# Designing a minibinder for 3-aminobutyryl-CoA ammonia lyase

The target is bacterial 3-aminobutyryl-CoA ammonia lyase.

Target sequence: MAPRRYQVTHRVRMGQSDAHYDGDLVDGARILALFGDVATDLLIQSDGDEGLFRAYASVEFLAPVRAGDFLEVEGEITRFGKSSREMRFEARKVIEAERGSDPPGRARVLKRPILVCRAVGTCVVLGGGKRSKSELCRKKY

Starting binder sequence: GREELIEQFRELLRRAREHGLSEALIGVIEQLLAYAEYTRDDSEADLDAIRRNLNIMTSFVDFQAAQ

Predicted complex (target, then binder):
Amino acid sequence: MAPRRYQVTHRVRMGQSDAHYDGDLVDGARILALFGDVATDLLIQSDGDEGLFRAYASVEFLAPVRAGDFLEVEGEITRFGKSSREMRFEARKVIEAERGSDPPGRARVLKRPILVCRAVGTCVVLGGGKRSKSELCRKKY
Amino acid sequence: GREELIEQFRELLRRAREHGLSEALIGVIEQLLAYAEYTRDDSEADLDAIRRNLNIMTSFVDFQAAQ
Repeated sequence: MAPRRYQVTHRVRMGQSDAHYDGDLVDGARILALFGDVATDLLIQSDGDEGLFRAYASVEFLAPVRAGDFLEVEGEITRFGKSSREMRFEARKVIEAERGSDPPGRARVLKRPILVCRAVGTCVVLGGGKRSKSELCRKKY
Repeated sequence: GREELIEQFRELLRRAREHGLSEALIGVIEQLLAYAEYTRDDSEADLDAIRRNLNIMTSFVDFQAAQ
């Protein structure tokens, strides 16, 4: 059989509670949290288990993100090891809020999405990829 | 070693919670710590991965705490 491709996309609005700096800027940690959600989604699809996020090999923050923006957060499994899954992640701004608009609340759908963050990371699946329903809440290996 | 890295990670998490830092940052720290507590692999590659995670998260915590 042909190898199965695993890819997911989440669309998320950046709320005011995500902005922690002047100019309604969103902290990069929020984007990493979103990559974690995408990774868990991918692991459930590929292995039926939430797994664990091992590490980032690279993370690049390429453009600012502000409250009111909408992101499309994409992930894909790029390599299968015995118990490891290498993943590529990209976050793109697809709607940009207009700052200082009068009345407030204006936003623009971007004709060309803006790449705001990309990363490469690895996850591990429990039970050596056997689709174990292993009990994370009880004991971990 | 690995136990020292885990303890540093736990201390970082405590600092983040004590300063009331963002739920997103705390969540990422918890996620990466879960891996460190799970693994039984003391290879240099795995310890380097945990150390890299700790360094990245420390930078976020220090930056948010200074705001």

All structures and binding effects described here are computed predictions, not measurements.

## Mutant 1: Y38F + F60Y

Introduced into the starting binder, Y38F + F60Y is a large setback for predicted binding. Originally, binder Y38 in helix 2 rests on target L52 and L126, while F60 in helix 3 lies against target G28, A29, L32 and F61. The mutant cannot be placed reliably on the target. A hydroxyl may suit the nonpolar patch under position 60 poorly, but neither substitution is tested alone. Both are dropped.

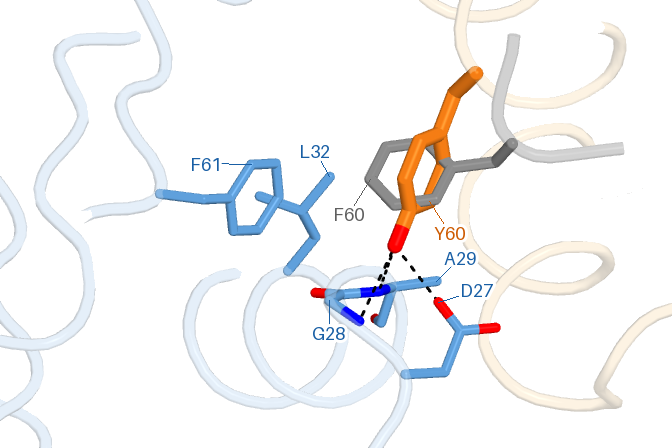
Binder F60Y, with the old side chain gray and the new one orange, beside target D27, G28, A29, L32 and F61 in blue. Dashes in these pictures mark polar contacts in a single prediction; the text counts only contacts that most of the models share.

## Mutant 2: F60I + Q64L

Here is what F60I + Q64L does to the binder: it sharply lowers predicted affinity. Isoleucine replaces the flat ring at position 60, and leucine cannot make the hydrogen bond that Q64, a helical turn away, forms with target D27. Either loss could matter, but no dependable bound structure emerges to distinguish them. The starting design stays.

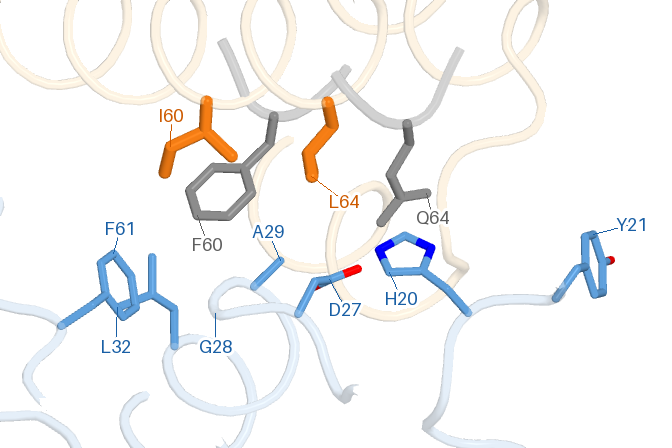
Binder F60I + Q64L with target H20, Y21, D27, L32 and F61.

## Mutant 3: A24L + Y35S

If A24L + Y35S goes ahead, the starting design is expected to remain by far the better binder. In binder helix 2, A24 touches target R30, while Y35 covers target L52, F53, R54 and V124 and hydrogen-bonds to R54. Serine is probably too short to span that surface, and leucine may crowd target R30. The mutant's placement is uncertain, and it is set aside.

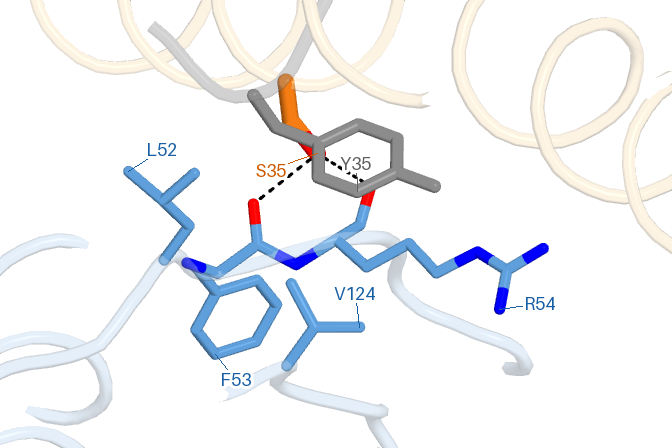
Binder Y35S with target L52, F53, R54 and V124.

## Mutant 4: Y35Q + Q64N

In the starting binder, Y35Q + Q64N is a severe setback for modelled binding. Glutamine at 35 can still form hydrogen bonds but has no aromatic face, and the shorter asparagine at 64 may fail to reach target D27. These remain inferences, because the mutant has no trustworthy bound arrangement. Neither substitution is kept.

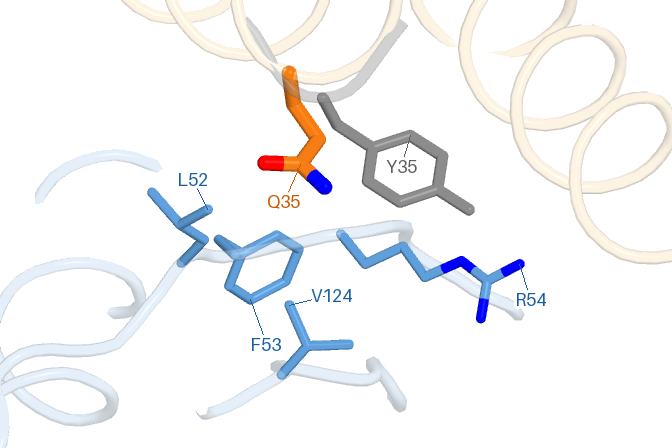
Binder Y35Q with target L52, F53, R54 and V124.

## Mutant 5: T39V + A45E

The effect of T39V + A45E is to raise predicted affinity. Binder loop residue T39 has no lasting contact, whereas valine grazes target L52. Position 45 in helix 3 brushes target R54 both before and after. Valine plausibly suits a neighboring leucine, and glutamate a positively charged arginine. Although binder R52 loses its hydrogen bond to the backbone of target A57, this mutant becomes the best design so far.

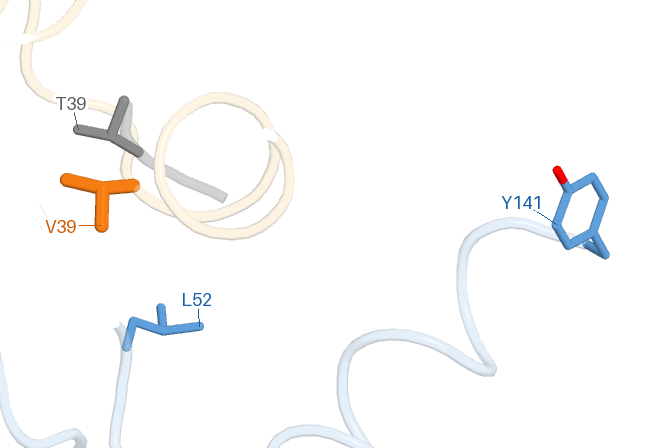
Binder T39V with target L52 and Y141.

## Mutant 6: A24S + I56L

With A24S + I56L, the best design so far is predicted to be outperformed. Serine preserves the contact between binder position 24 and target R30. In helix 3, I56 only skims target Y56, while leucine also reaches lightly to target L32 and V59. This wider hydrophobic reach may help, as may a small polar group beside arginine. Both substitutions carry forward.

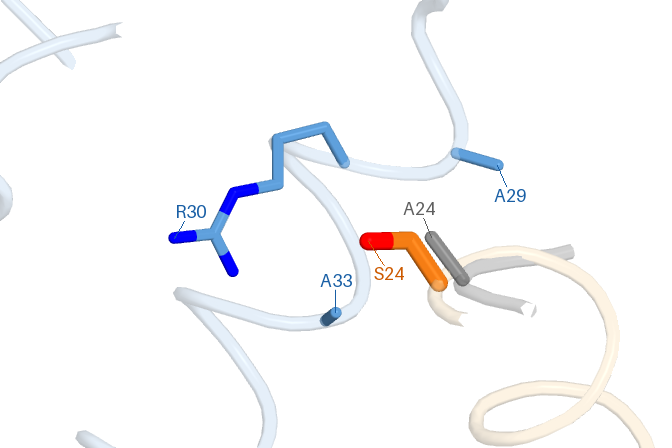
Binder A24S with target A29, R30 and A33.

## Mutant 7: E3P + S24H

Added to this binder, E3P + S24H is a setback for predicted binding. Histidine stays against target R30 and gains a hydrogen bond to target D18, but binder F60 and Q64 no longer pack against target D27. Position 3 in helix 1 makes no consistent contact in either form. The new bond may come at the expense of fit elsewhere, although an effect of proline cannot be excluded. The pair is discarded.

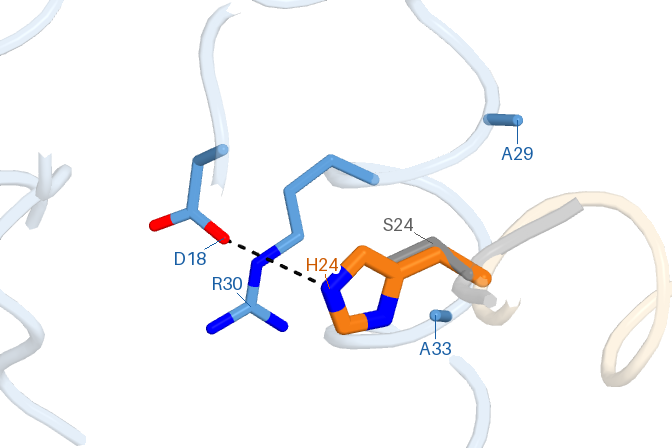
Binder S24H with target D18, A29, R30 and A33.

## Mutant 8: Y38Q + R40D

Here is what Y38Q + R40D does: it leaves computed affinity about the same. Glutamine leans on target L52 as tyrosine does, suggesting that binder position 38 does not need a ring. Loop position 40 has no stable target partner with either charge. The best design so far remains mutant 6.

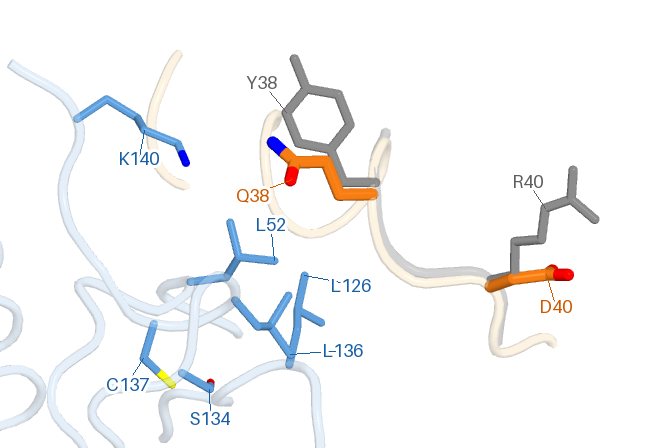
Binder Y38Q + R40D with target L52, L126, C137 and K140.

## Mutant 9: E37R + R40Y

If E37R + R40Y is made, the best design so far is expected to be much the better binder. Neither position 37 in helix 2 nor loop position 40 engages the target steadily, before or after, so their own contacts do not explain the result. Elsewhere, binder Y38 loses its packing against target L52, and binder Q64 against target D27, which suggests an indirect effect. Neither substitution is retained.

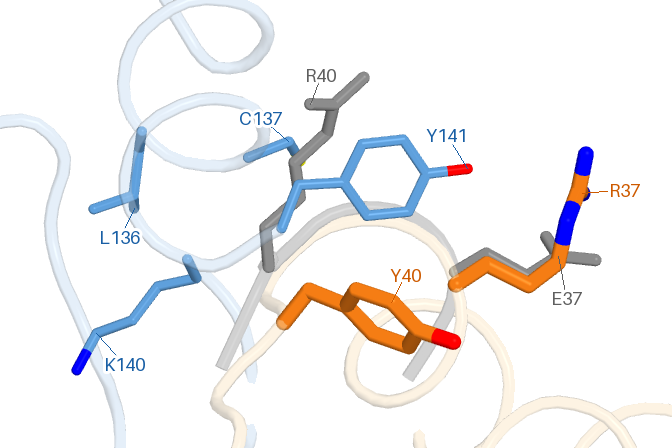
Binder E37R + R40Y with target L136, C137, K140 and Y141.

## Mutant 10: A36P + Y38Q

Introduced into this binder, A36P + Y38Q is an improvement for predicted binding. Binder Q38 maintains the contact with target L52, position 36 has no regular target contact as either residue, and binder Y35 loses its hydrogen bond to target R54. These contacts do not account for the gain. Since Y38Q also appears in the neutral mutant 8, proline may contribute by reshaping the end of helix 2, but it is not tested alone. Both substitutions are adopted.

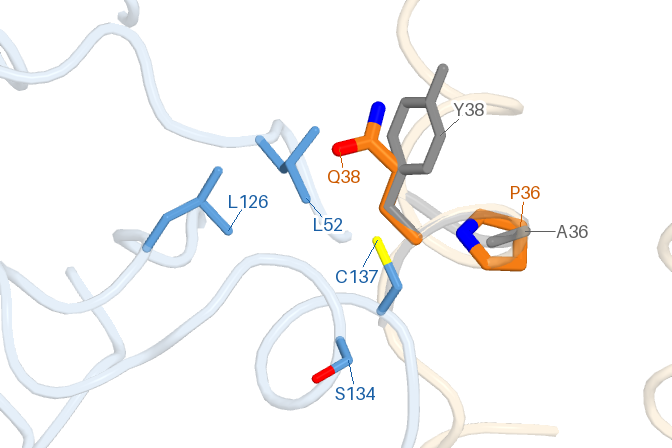
Binder A36P + Y38Q with target L52, L126, S134 and C137.

## Mutant 11: L32Y + R40F

The effect of L32Y + R40F is a steep fall in predicted affinity. Beforehand, binder L32 in helix 2 sits against target F53, and binder R40 just reaches target C137. The mutant has no reliable docking position. Tyrosine may be too bulky for the space leucine fills, and, as in mutant 9, an aromatic residue at 40 accompanies a large decline. Mutant 10 stands.

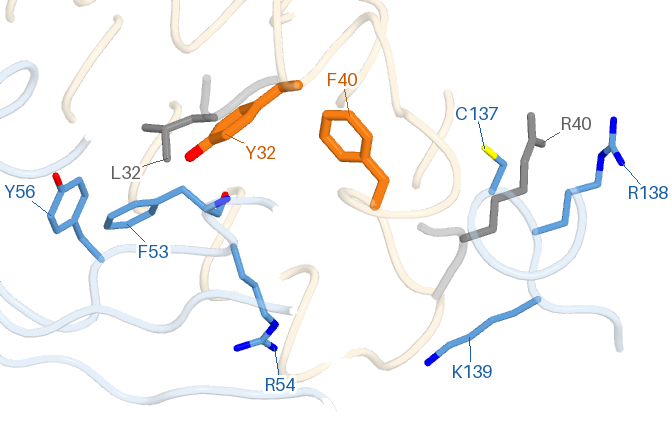
Binder L32Y + R40F, laid onto the earlier design's pose, with target F53, R54, Y56 and C137.

## Mutant 12: V39T + R40D

With V39T + R40D, the best design so far is roughly matched in modelled binding. Restored to the binder loop, threonine makes glancing contact with target L52 and L126, while aspartate gives up the faint contact with target C137. Valine at 39 therefore seems dispensable here, unless the two effects cancel. The pair is not taken forward.

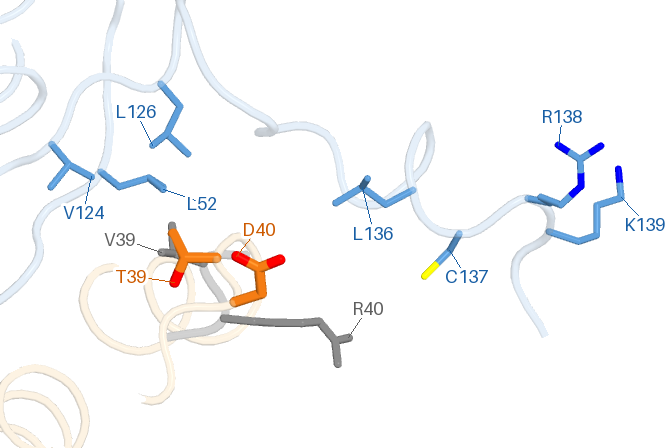
Binder V39T + R40D with target L52, V124, L126 and C137.

## Mutant 13: Q31L + N53D

In this binder, Q31L + N53D is a setback for computed binding. Position 31 in helix 2 meets target F53 either way. Binder N53 in helix 3 rests on target A55 and hydrogen-bonds to the backbone of target R54 and Y56. Aspartate keeps the other contacts but loses the bond to R54, probably because it lacks asparagine's donor group. That loss may explain the decline, though Q31L could contribute. Both are dropped.

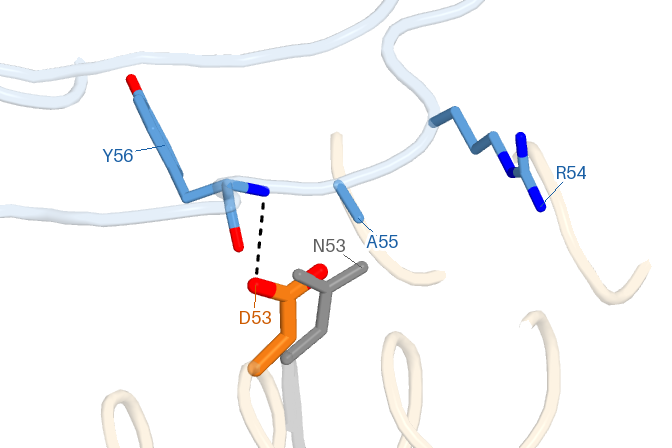
Binder N53D with target R54, A55 and Y56.

## Mutant 14: R40M + F60Y

Here is what R40M + F60Y does: it lowers predicted affinity. Binder Y60 retains target L32 and F61 but loses D27, G28 and A29. Binder Q64 also comes away from target D27, and M40 from target C137, while binder S24 gains target A29. Together with mutant 1, this suggests that the added hydroxyl keeps the ring from seating fully. The best design so far is unchanged.

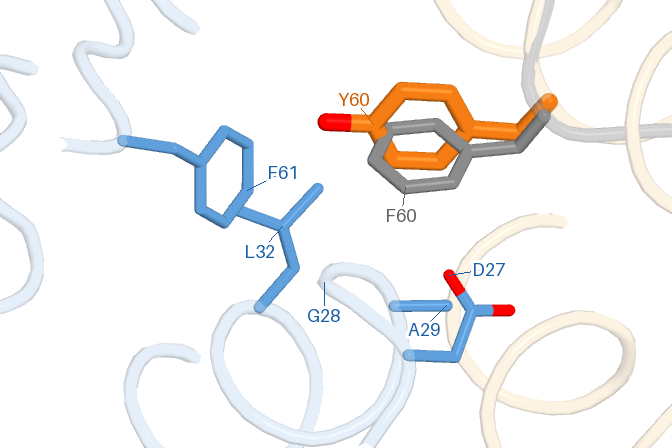
Binder F60Y with target D27, G28, A29, L32 and F61.

## Mutant 15: L56E + Q67E

If L56E + Q67E goes ahead, the best design so far is predicted to bind far better than the mutant. Binder position 56 loses its light contacts with target L32, Y56 and V59, and terminal position 67 leaves target Y21. The binder shifts, breaking its N53 bond to the target Y56 backbone and its Q64 contact with target D27. Charged groups probably fit these hydrophobic and aromatic surfaces poorly. Neither is kept.

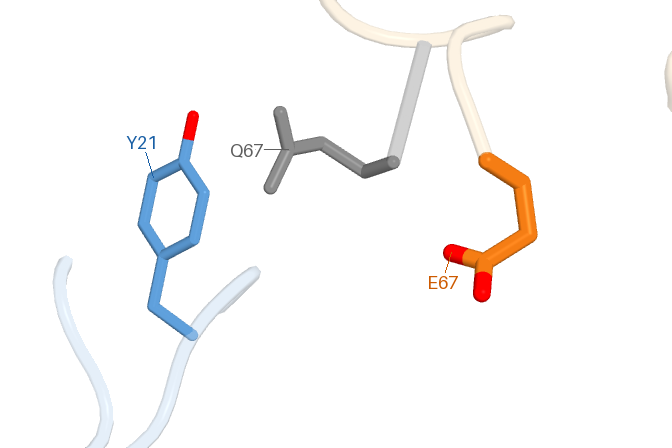
Binder Q67E with target Y21.

## Mutant 16: L25M + N53Q

Introduced into this binder, L25M + N53Q is a setback for predicted binding. Methionine in helix 2 preserves leucine's contact with target A29. Binder Q53 still touches target A55 and bonds to the Y56 backbone, but the R54 backbone bond disappears, as does the packing of binder F60 and Q64 against target D27. Glutamine has the same amide as asparagine, so its extra length may spoil the geometry, though methionine could share responsibility. The pair is discarded.

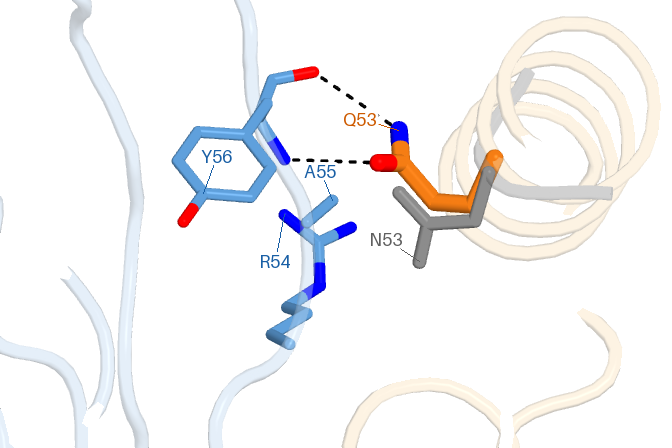
Binder N53Q with target R54, A55 and Y56.

## What the target wants from a binder

The best design overall is mutant 10, carrying A24S + A36P + Y38Q + T39V + A45E + I56L. It is predicted to bind far better than the starting design, with a confidently modelled interface.

Final binder sequence: GREELIEQFRELLRRAREHGLSESLIGVIEQLLAYPEQVRDDSEEDLDAIRRNLNLMTSFVDFQAAQ

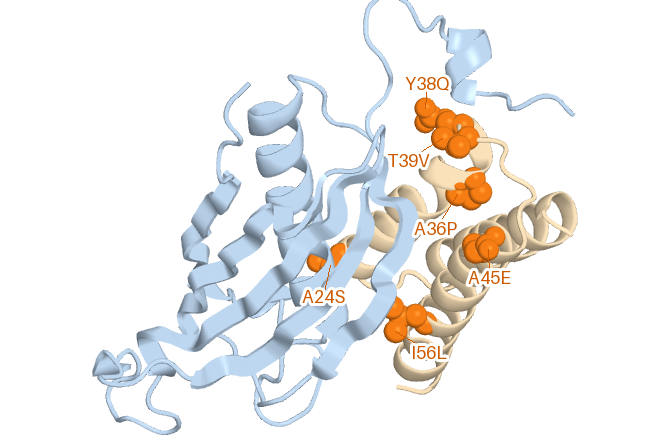
The final complex, with the target pale blue, the binder pale orange and side chains that differ from the start as orange spheres.

Because all substitutions come in pairs, preferences at single positions are inferences. In binder helix 3, the predictions favor phenylalanine at 60 against target D27, G28, A29, L32 and F61, asparagine at 53 bonding to the target's strand backbone, and a nonpolar residue such as leucine at 56. Binder D46 forms a salt bridge with target R54, binder Q64 meets target D27, and binder F63 and Q67 rest on target Y21.

In helix 2, they favor tyrosine at 35 over target L52, R54 and V124, where its packing seems more important than its hydrogen bond. They also favor binder Q31 and L32 against target F53, nonpolar L25 and V28 along the target helix, and a small residue at 24 beside target R30. Binder positions 38 and 39 tolerate polar side chains, while V28, D46 and F63 are untested.

The predictions disfavor designs that remove the ring at binder position 35 or 60, add a hydroxyl at 60, alter N53, enlarge 24 or 32, place an aromatic residue at 40, or put negative charges at 56 and 67.